Substitutions in a minibinder against Bacillus XerD

The starting design is a 65-residue minibinder modelled against the Bacillus tyrosine recombinase XerD. Its third helix lies along the target, with further contacts from its other helices, two strands and several loops.

Target sequence: MASIHPYKTSKGKQKYFVAYDVYDENGERHQKKKRGFDKKKDAKEFIAEVESAINKGMYIQTPKITVNDYLERWLEVKSINIGSQTVTLYKNSLKNYIYPYIGDILLANLKTEHINNFIHALYTKDRGKGKIGYAYKTIKRSHEIVSAALDYGVDNKLIKTNVAKKAILPKEPKRKRIDVWDLEQANQFLETSKEDEQNRYHLAYAIAIICGMRQGEILGLTWKDVDLEDNLLYVEQTLSHDGKEILDDTKTKKSRRTIEFSESLADQFRQQKKIIESEKEKFGDDYQDQDLVICTELGNPINARNVLRKQAKLMKKAGVPKITFHDLRHVHASLMLYFGHDIKEISERLGHAKSSFTYDTYVHIMSKTKKKLIDNLQRSIKL

Starting binder sequence: MDIVEKLSANPNITDEEIVKILRQASREGKEEDAYDVIEVMDWRGMLDDKVTVARVDGVFFVEFR

Here is the predicted structure of the unmutated complex.
């Protein structure tokens, strides 16, 4: 705390001195005096300069540059350890989403309020054509870029704090069921898959959707596991991800299960068996008979990644949403719920020790689906 | 080396590390890398009962259960 005191020189002239405290690096107080001010106003100006210098006496000196200039410099440094596509993504985010809102603010003056206003502006922007606000991913990415740059500033003692860390982000969107096909989309995919003459994997996709099996279980399926008299699948083993070995599932008894299937799928198994018999005849001694239901034309295990690549092409061709192979199990579960099967029955077919298919995810379907199922059953029973 | 090969070459990689890799791929807009990480998660059994993955507007959200 500083104070101003009048005093008289040896010649009787009234002057002022300032008494003020400074703190050393250990936090200890030392009083200093500066004498010889002719006017009280000059002493007050000195006090303001001293107090400003004491506030700056924290070891951090923030450059007098804009956020725009700081972020450009930061990105130059960051670019040495990130890929060129990522640099381009960051530059686009800076240009389109960050600079227009906070770029002109001096770095020294940047506050959490400015970050919150920038986020809110992105969330509420009228983008034209009935679009309000940018997508959550755009807002989150823009915030993360600013926060990373401010963390760098803290680490290099350019700023005291990262003011973006306590920013208020929009609520993360709840997961929608758009990542699970409805009945029409599932049928469209299966029709596209069946009609594609270059598609060796149609039966694999059909089993995933109709039986809910995991990819490794499907690709490890042998003819010993398929009962075409009673239309039963026995899930006993899985193919390894690299396709080099069959893994025995005896350690996890809940993975072992029996799955009923339709006569329509049974016909597809019979067709597959005919195709395999034809390939055995065609390739003779070159054929590697490993009893696999799903295999190469020489009888070898399928490369799982080829199944995924073909699935992606088929989904695009069919015009259905892009989902993972694992999501085909969720399609199965969703369709079983749509047709009125209970959660326990579904979980048993999927082989869950605990249901990864959460009851909460599908509970909103059940009340509407039960009524629709009864109506459809009554219409569909026409012998 | 693609991301499936990198992850397969590290037998001691943890589920937490794989989740971080998925989050980073999503943050960087690398959609194909994200799907490759999800493939690895699937074959490791993580998608059954260890994690939930959701996709909204091309962004992948992943949480432990």
């Amino acid at each position: 705390m500083a104070s101003i005191h009048p005093y008289k020189t040896s010649k009787g002239k009234q002057k002022y001195f300032v008494a003020y405290d400074v703190y050393d690096e250990n936090g200890e107080r030392h009083q200093k005096k500066k004498r010889g001010f002719d006017k009280k106003k000059d002493a007050k100006e000195f006090i303001a300069e001293v107090e400003s210098a004491i506030n700056k006496g924290m070891y951090i000196q923030t450059p007098k540059i804009t956020v725009n200039d700081y972020l450009e410099r930061w990105l130059e440094v960051k670019s040495i350890n990130i890929g060129s596509q990522t640099v381009t993504l960051y530059k686009n985010s800076l240009k389109n989403y960050i600079y227009p809102y906070i770029g002109d603010i001096l770095l020294a003056n940047l506050k959490t309020e400015h970050i919150n206003n920038f986020i809110h502006a992105l969330y509420t922007k009228d983008r034209g054509k009935g679009k309000i606000g940018y997508a959550y991913k755009t807002i989150k990415r823009s915030h993360e870029i600013v926060s990373a740059a401010l963390d760098y500033g803290v680490d290099n003692k350019l700023i005291k704090t990262n003011v973006a860390k306590k920013a208020i982000l929009p609520k993360e969107p709840k997961r929608k069921r758009i990542d699970v096909w409805d009945l029409e989309q599932a049928n469209q995919f299966l029709e596209t898959s069946k009609e594609d003459e270059q598609n060796r994997y149609h039966l694999a996709y059909a089993i995933a959707i109709i039986c809910g099996m995991r990819q490794g279980e499907i690709l490890g399926l042998t003819w010993k596991d398929v009962d075409l008299e009673d239309n039963l699948l026995y899930v006993e083993q899985t193919l390894s991800h690299d396709g080099k070995e069959i893994l025995d599932d005896t350690k996890t008894k809940k993975s072992r299960r029996t799955i009923e299937f339709s006569e329509s799928l049974a016909d597809q198994f019979r067709q597959q068996k005919k195709i395999i018999e034809s390939e055995k005849e065609k390739f003779g001694d070159d054929y590697q008979d490993q009893d696999l239901v799903i295999c190469t034309e020489l009888g070898n295990p399928i490369n799982a990644r080829n199944v995924l690549r073909k699935q992606a092409k088929l989904m695009k061709k069919a015009g259905v949403p892009k989902i993972t192979f694992h999501d085909l199990r969720h399609v199965h579960a969703s369709l079983m719920l749509y047709f009125g099967h209970d959660i326990k029955e579904i979980s048993e077919r999927l082989g869950h020790a605990k249901s990864s298919f959460t009851y909460d995810t599908y509970v909103h379907i059940m009340s509407k689906t039960k009524k629709k199922l009864i109506d459809n059953l009554q219409r569909s029973i026409k012998l | 080396m693609d991301i499936v090969e990198k992850l397969s070459a590290n037998p001691n990689i943890t589920d937490e590390e794989i989740v971080k890799i998925l989050r980073q791929a999503s943050r960087e807009g690398k959609e194909e890398d994200a799907y490759d990480v999800i493939e690895v998660m699937d074959w490791r059994g993580m998608l059954d009962d260890k994690v939930t993955v959701a996709r909204v507007d091309g962004v992948f959200f992943v949480e432990f259960r």

On the binder's third helix, Tyr35 rests against target Lys322 and Thr324, Glu39 and Asp42 hydrogen-bond to target His241 and His326 respectively, and Trp43 sits by target Gln215. In the following loop, binder Leu47 touches target His326 and binder Asp48 pairs with target Arg214. Near the binder's N terminus, Asp2 and Val4 meet target Arg305, while its second helix reaches target Thr86 and Glu144 and its second strand lies against target Tyr136 and Lys137.

All structures here are computed, and each substitution's effect is inferred from those predictions rather than measured. Each variant is made from the running best, initially the starting design, and compared with it.

1. Binder Trp43 to Tyr is predicted to be very damaging. From the third helix, the tryptophan hydrogen-bonds to target Gln215 and packs against Gln215, Gly216, Ser240, His241 and Ala304. With tyrosine, the binder cannot be placed reliably on the target, so its new contacts are unknown. Tyrosine is also aromatic and can donate a hydrogen bond, which suggests that the site depends on the size and geometry of the indole ring.

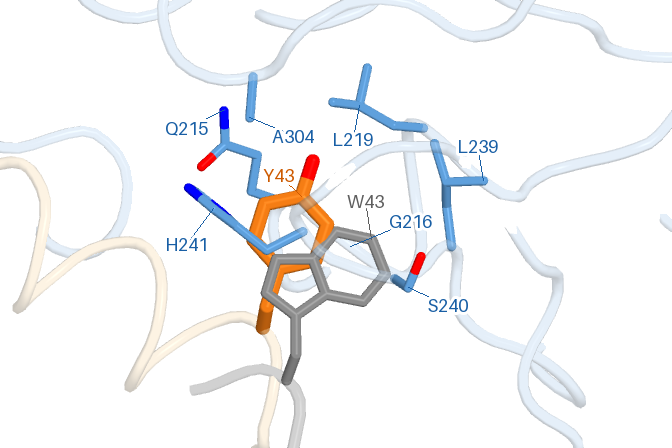
Binder Trp43 to Tyr, with the old side chain in gray, the new one in orange, and target residues including Gln215, Ser240 and His241 in blue. Only one of the repeated predictions is pictured each time, with dashes for its possible hydrogen bonds; a bond that most other predictions lack is treated as absent in the text.

2. With binder Trp43 to Asp, predicted affinity decreases sharply. No dependable binding position emerges for this variant. Aspartate is short and charged, so it probably cannot cover the surface that tryptophan spans between target Gly216, His241 and Ala304, and burying its carboxylate there would be costly.

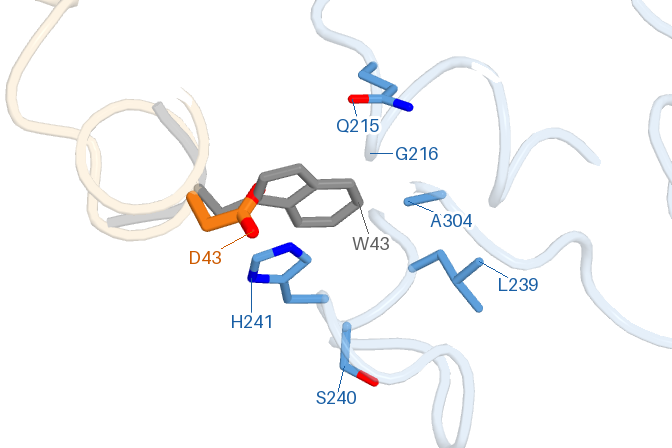
Binder Trp43 to Asp, laid onto the earlier design's pose beside target Gln215, Gly216, His241 and Ala304.

3. Binder Trp43 to Ser is predicted to weaken binding greatly. The modelled complex again becomes uncertain. Serine has a hydroxyl and no charge, but is probably too short to replace the hydrogen bond to target Gln215 or the packing around it. Charge alone is therefore unlikely to explain the aspartate result.

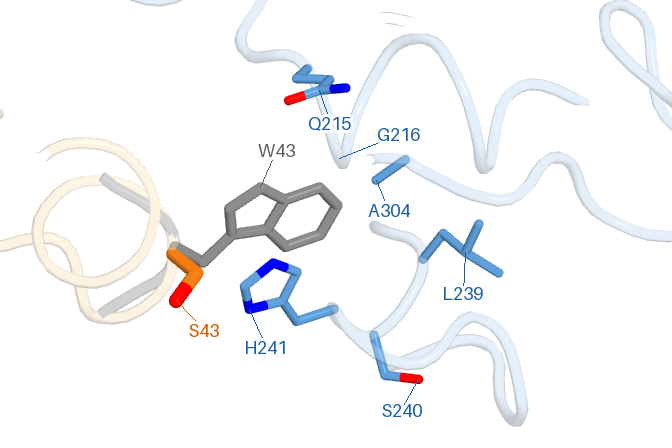
Binder Trp43 to Ser, superimposed on the earlier design's pose with target Gln215, Ser240 and His241.

4. Changing binder Tyr35 to Ile causes a large decrease in predicted affinity. The tyrosine, also on the third helix, lies against target Lys322 and Thr324, whereas the isoleucine variant has no well-defined placement. Isoleucine is hydrophobic but branches next to the backbone, so it may lack the reach to meet these residues, or may fit awkwardly at this point on the helix.

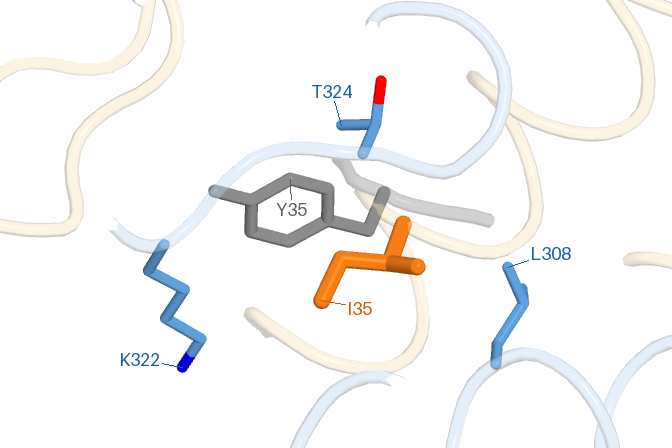
Binder Tyr35 to Ile, with target Leu308, Lys322 and Thr324.

5. Binder Leu47 to Asp is predicted to be strongly damaging. The leucine, in the loop after the third helix, packs against target His326. With aspartate, the docking is too uncertain to assign contacts. A plausible reading is that the histidine ring favors a nonpolar neighbor here, and that another carboxylate sits poorly near binder Asp42 and Asp48.

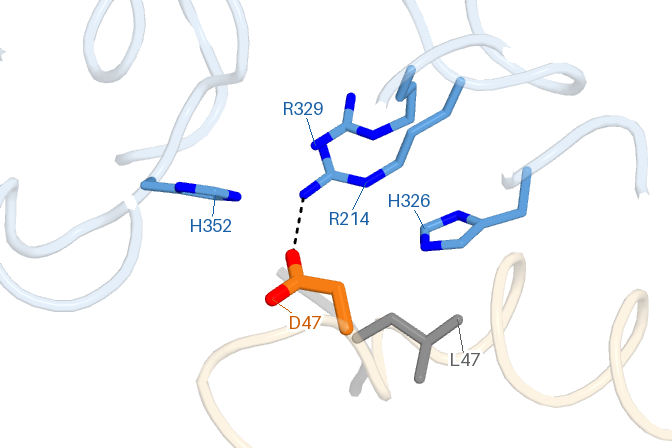
Binder Leu47 to Asp, with target Arg214, His326, Arg329 and His352.

6. Binder Ala54 to Ser is predicted to be advantageous. The alanine, on the first strand, makes no consistent contact with the target, while the serine rests against target Arg175. A small polar side chain may suit the surroundings of this charged loop residue better than a methyl group does, although no hydrogen bond to it is seen. Ser54 is carried forward in the new running best.

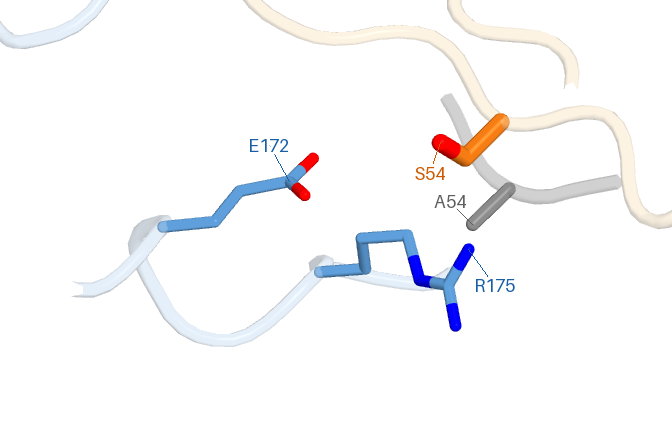
Binder Ala54 to Ser, with target Glu172 and Arg175.

7. Binder Trp43 to Asp, now made alongside Ser54, is again predicted to weaken binding severely. In the running best, the tryptophan keeps its earlier contacts and also touches target Leu219. Replacing it leaves the binder without a credible position on the target. The gain on the strand apparently cannot make up for losing the indole from the third helix.

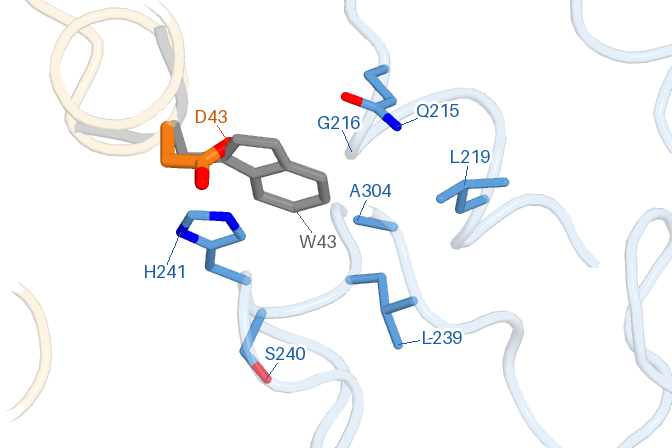
Binder Trp43 to Asp in the Ser54 design, laid onto the earlier pose with target Gln215, Leu219, His241 and Ala304.

8. Predicted affinity increases with binder Val4 to Tyr. The valine, on the first helix, touches only target Arg305. The tyrosine packs against target His241, Arg305 and Leu308 and hydrogen-bonds to His241. The binder also shifts: its Asp2 and Glu5 gain salt bridges to target Arg309, and Glu5 settles against target Arg305. Meanwhile, binder Glu39 loses its hydrogen bond and packing with target His241 and its salt bridge to target Arg305. The long, hydroxyl-tipped ring probably helps by spanning this patch, though its effect cannot be separated from the shift. Tyr4 joins Ser54 in the running best.

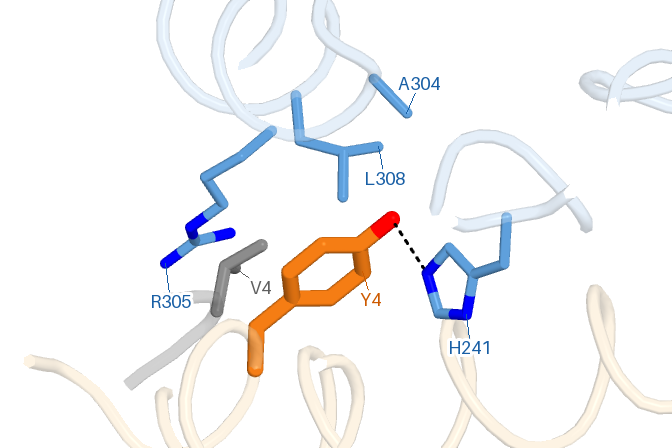
Binder Val4 to Tyr, with target His241, Arg305 and Leu308.

9. Binder Asp36 to Phe is predicted to be highly damaging. The aspartate, on the third helix, forms a salt bridge with target Arg305, which the phenylalanine trades for packing against Arg305 and Leu308. The binder moves, and its Tyr4 leaves target His241 to touch target Asp242 and hydrogen-bond to that residue's backbone. Binder Asp2 loses its salt bridge to target Arg309, while binder Glu31 gains one to target Lys322. The added nonpolar contact seems a poor exchange for the charge pair, and the bulky ring may crowd binder Tyr4 out of place.

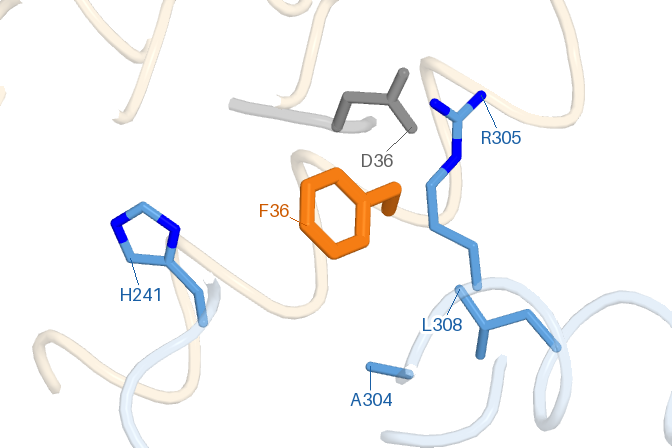
Binder Asp36 to Phe, with target His241, Ala304, Arg305 and Leu308.

10. Binder Glu28 to Val is predicted to be tolerated, with little change either way. The glutamate, on the second helix, forms a salt bridge with target Lys78 and lies against target Thr86 and Tyr90. The valine has no persistent target contact, the binder shifts, and its Arg65 loses a hydrogen bond to the backbone of target Ser355. These interactions appear to add little overall, perhaps because water competes well for the polar groups. The running best keeps Glu28.

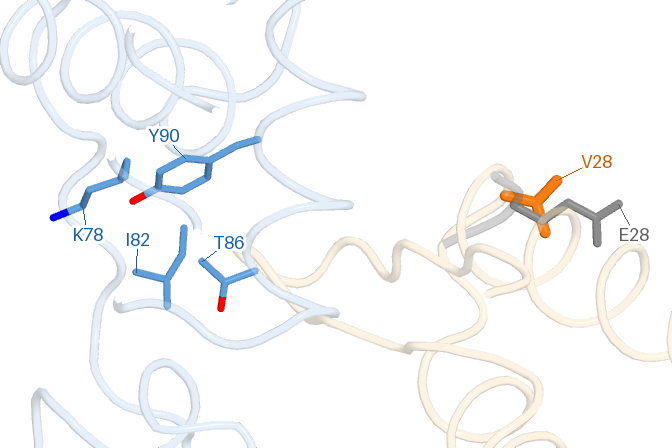
Binder Glu28 to Val, with target Lys78, Ile82, Thr86 and Tyr90.

11. Binder Tyr35 to Met is predicted to strengthen binding. Methionine keeps the tyrosine's packing against target Lys322 and Thr324 and adds Ile323 between them. Elsewhere, binder Arg55 comes to rest against target Asp179. Taken with the isoleucine variant, this suggests that the position needs reach more than an aromatic ring, and that a flexible, unbranched chain follows this target loop especially well. Met35 is carried forward with Tyr4 and Ser54.

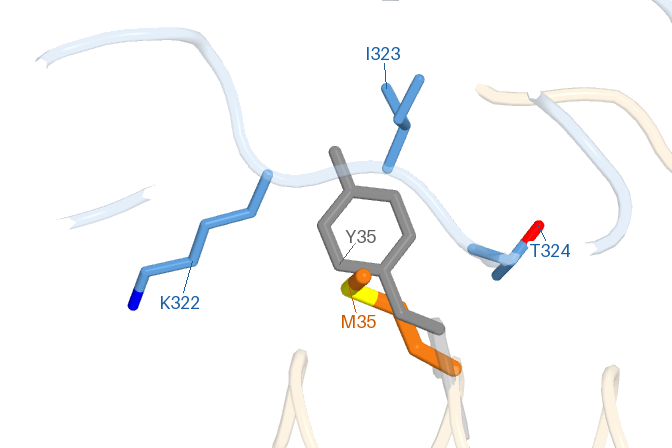
Binder Tyr35 to Met, with target Lys322, Ile323 and Thr324.

12. Predicted affinity decreases steeply with binder Tyr4 to Glu. Like the tyrosine, the glutamate hydrogen-bonds to target His241 and touches target Arg305, and it adds a salt bridge to that arginine. However, it no longer packs against target His241 or Leu308. Binder Glu5 switches its salt bridge from target Arg309 to Arg305, and binder Asp36 loses its own to Arg305. Farther away, binder Arg55 stops packing against target Asp179 and binder Phe61 meets target Arg175. The tyrosine's value thus probably lies in its ring as well as its hydrogen bond, and an extra acid may simply compete for an arginine that already has partners.

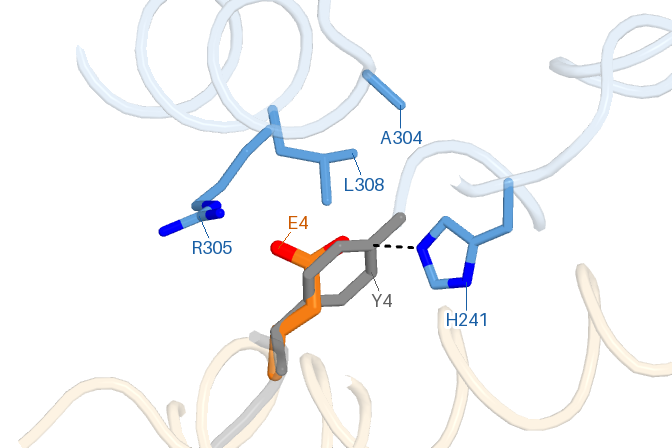
Binder Tyr4 to Glu, with target His241, Arg305 and Leu308.

13. Binder Trp43 to Thr is predicted to weaken binding by a wide margin. Threonine makes no lasting contact with the target, so the hydrogen bond to target Gln215 and the surrounding packing disappear. Binder Tyr4 also loses its hydrogen bond and packing with target His241. Both aromatic residues touch this histidine in the running best, so the tryptophan may help maintain the arrangement that the tyrosine uses.

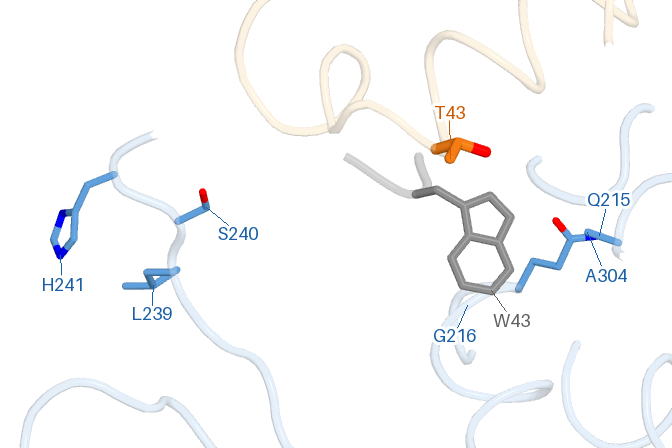
Binder Trp43 to Thr, with target Gln215, Gly216, Ser240, His241 and Ala304.

14. Binder Arg65 to Lys leaves predicted affinity essentially unchanged. The C-terminal arginine hydrogen-bonds to the backbone of target Lys354 and Ser355, whereas the lysine only grazes target Lys354 and Phe357. Binder Arg55 also loses its packing and salt bridge with target Asp179. These contacts seem to matter little, in the case of the terminal residue perhaps because a chain end is mobile. The running best retains Arg65.

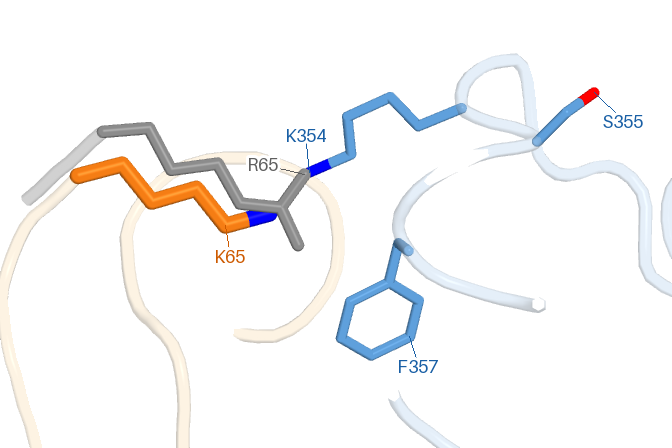
Binder Arg65 to Lys, with target Lys354, Ser355 and Phe357.

The best design overall is variant 11, which combines Val4 to Tyr, Tyr35 to Met and Ala54 to Ser. It is predicted to bind far more strongly than the starting design, and its interface is modelled with confidence.

Final binder sequence: MDIYEKLSANPNITDEEIVKILRQASREGKEEDAMDVIEVMDWRGMLDDKVTVSRVDGVFFVEFR

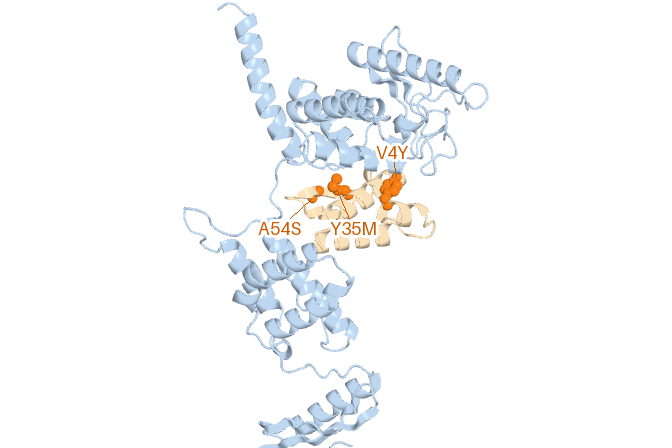
The whole final complex, with the target in pale blue, the binder in pale orange, and the substituted side chains Tyr4, Met35 and Ser54 as orange spheres.

Against this target, the predictions favor an interface carried by the binder's third helix and supported by its first. Binder position 43 calls for tryptophan, covering the surface around target Gln215, Gly216, Ser240, His241 and Ala304. Position 4 does best with tyrosine, which both packs against and hydrogen-bonds to target His241. Position 35 prefers a long, flexible, nonpolar side chain such as methionine along target Lys322 to Thr324. Around these, the predictions favor leucine at binder position 47 against target His326, aspartate at 36 paired with target Arg305, and serine at 54 beside target Arg175. Binder positions 28 and 65 appear more permissive, though only one substitution is tested at each.

The predictions disfavor smaller side chains at binder position 43, even an aromatic one, as well as branched isoleucine at 35, acids in place of the packing residues at 4 and 47, and a bulky nonpolar ring in place of the acid at 36.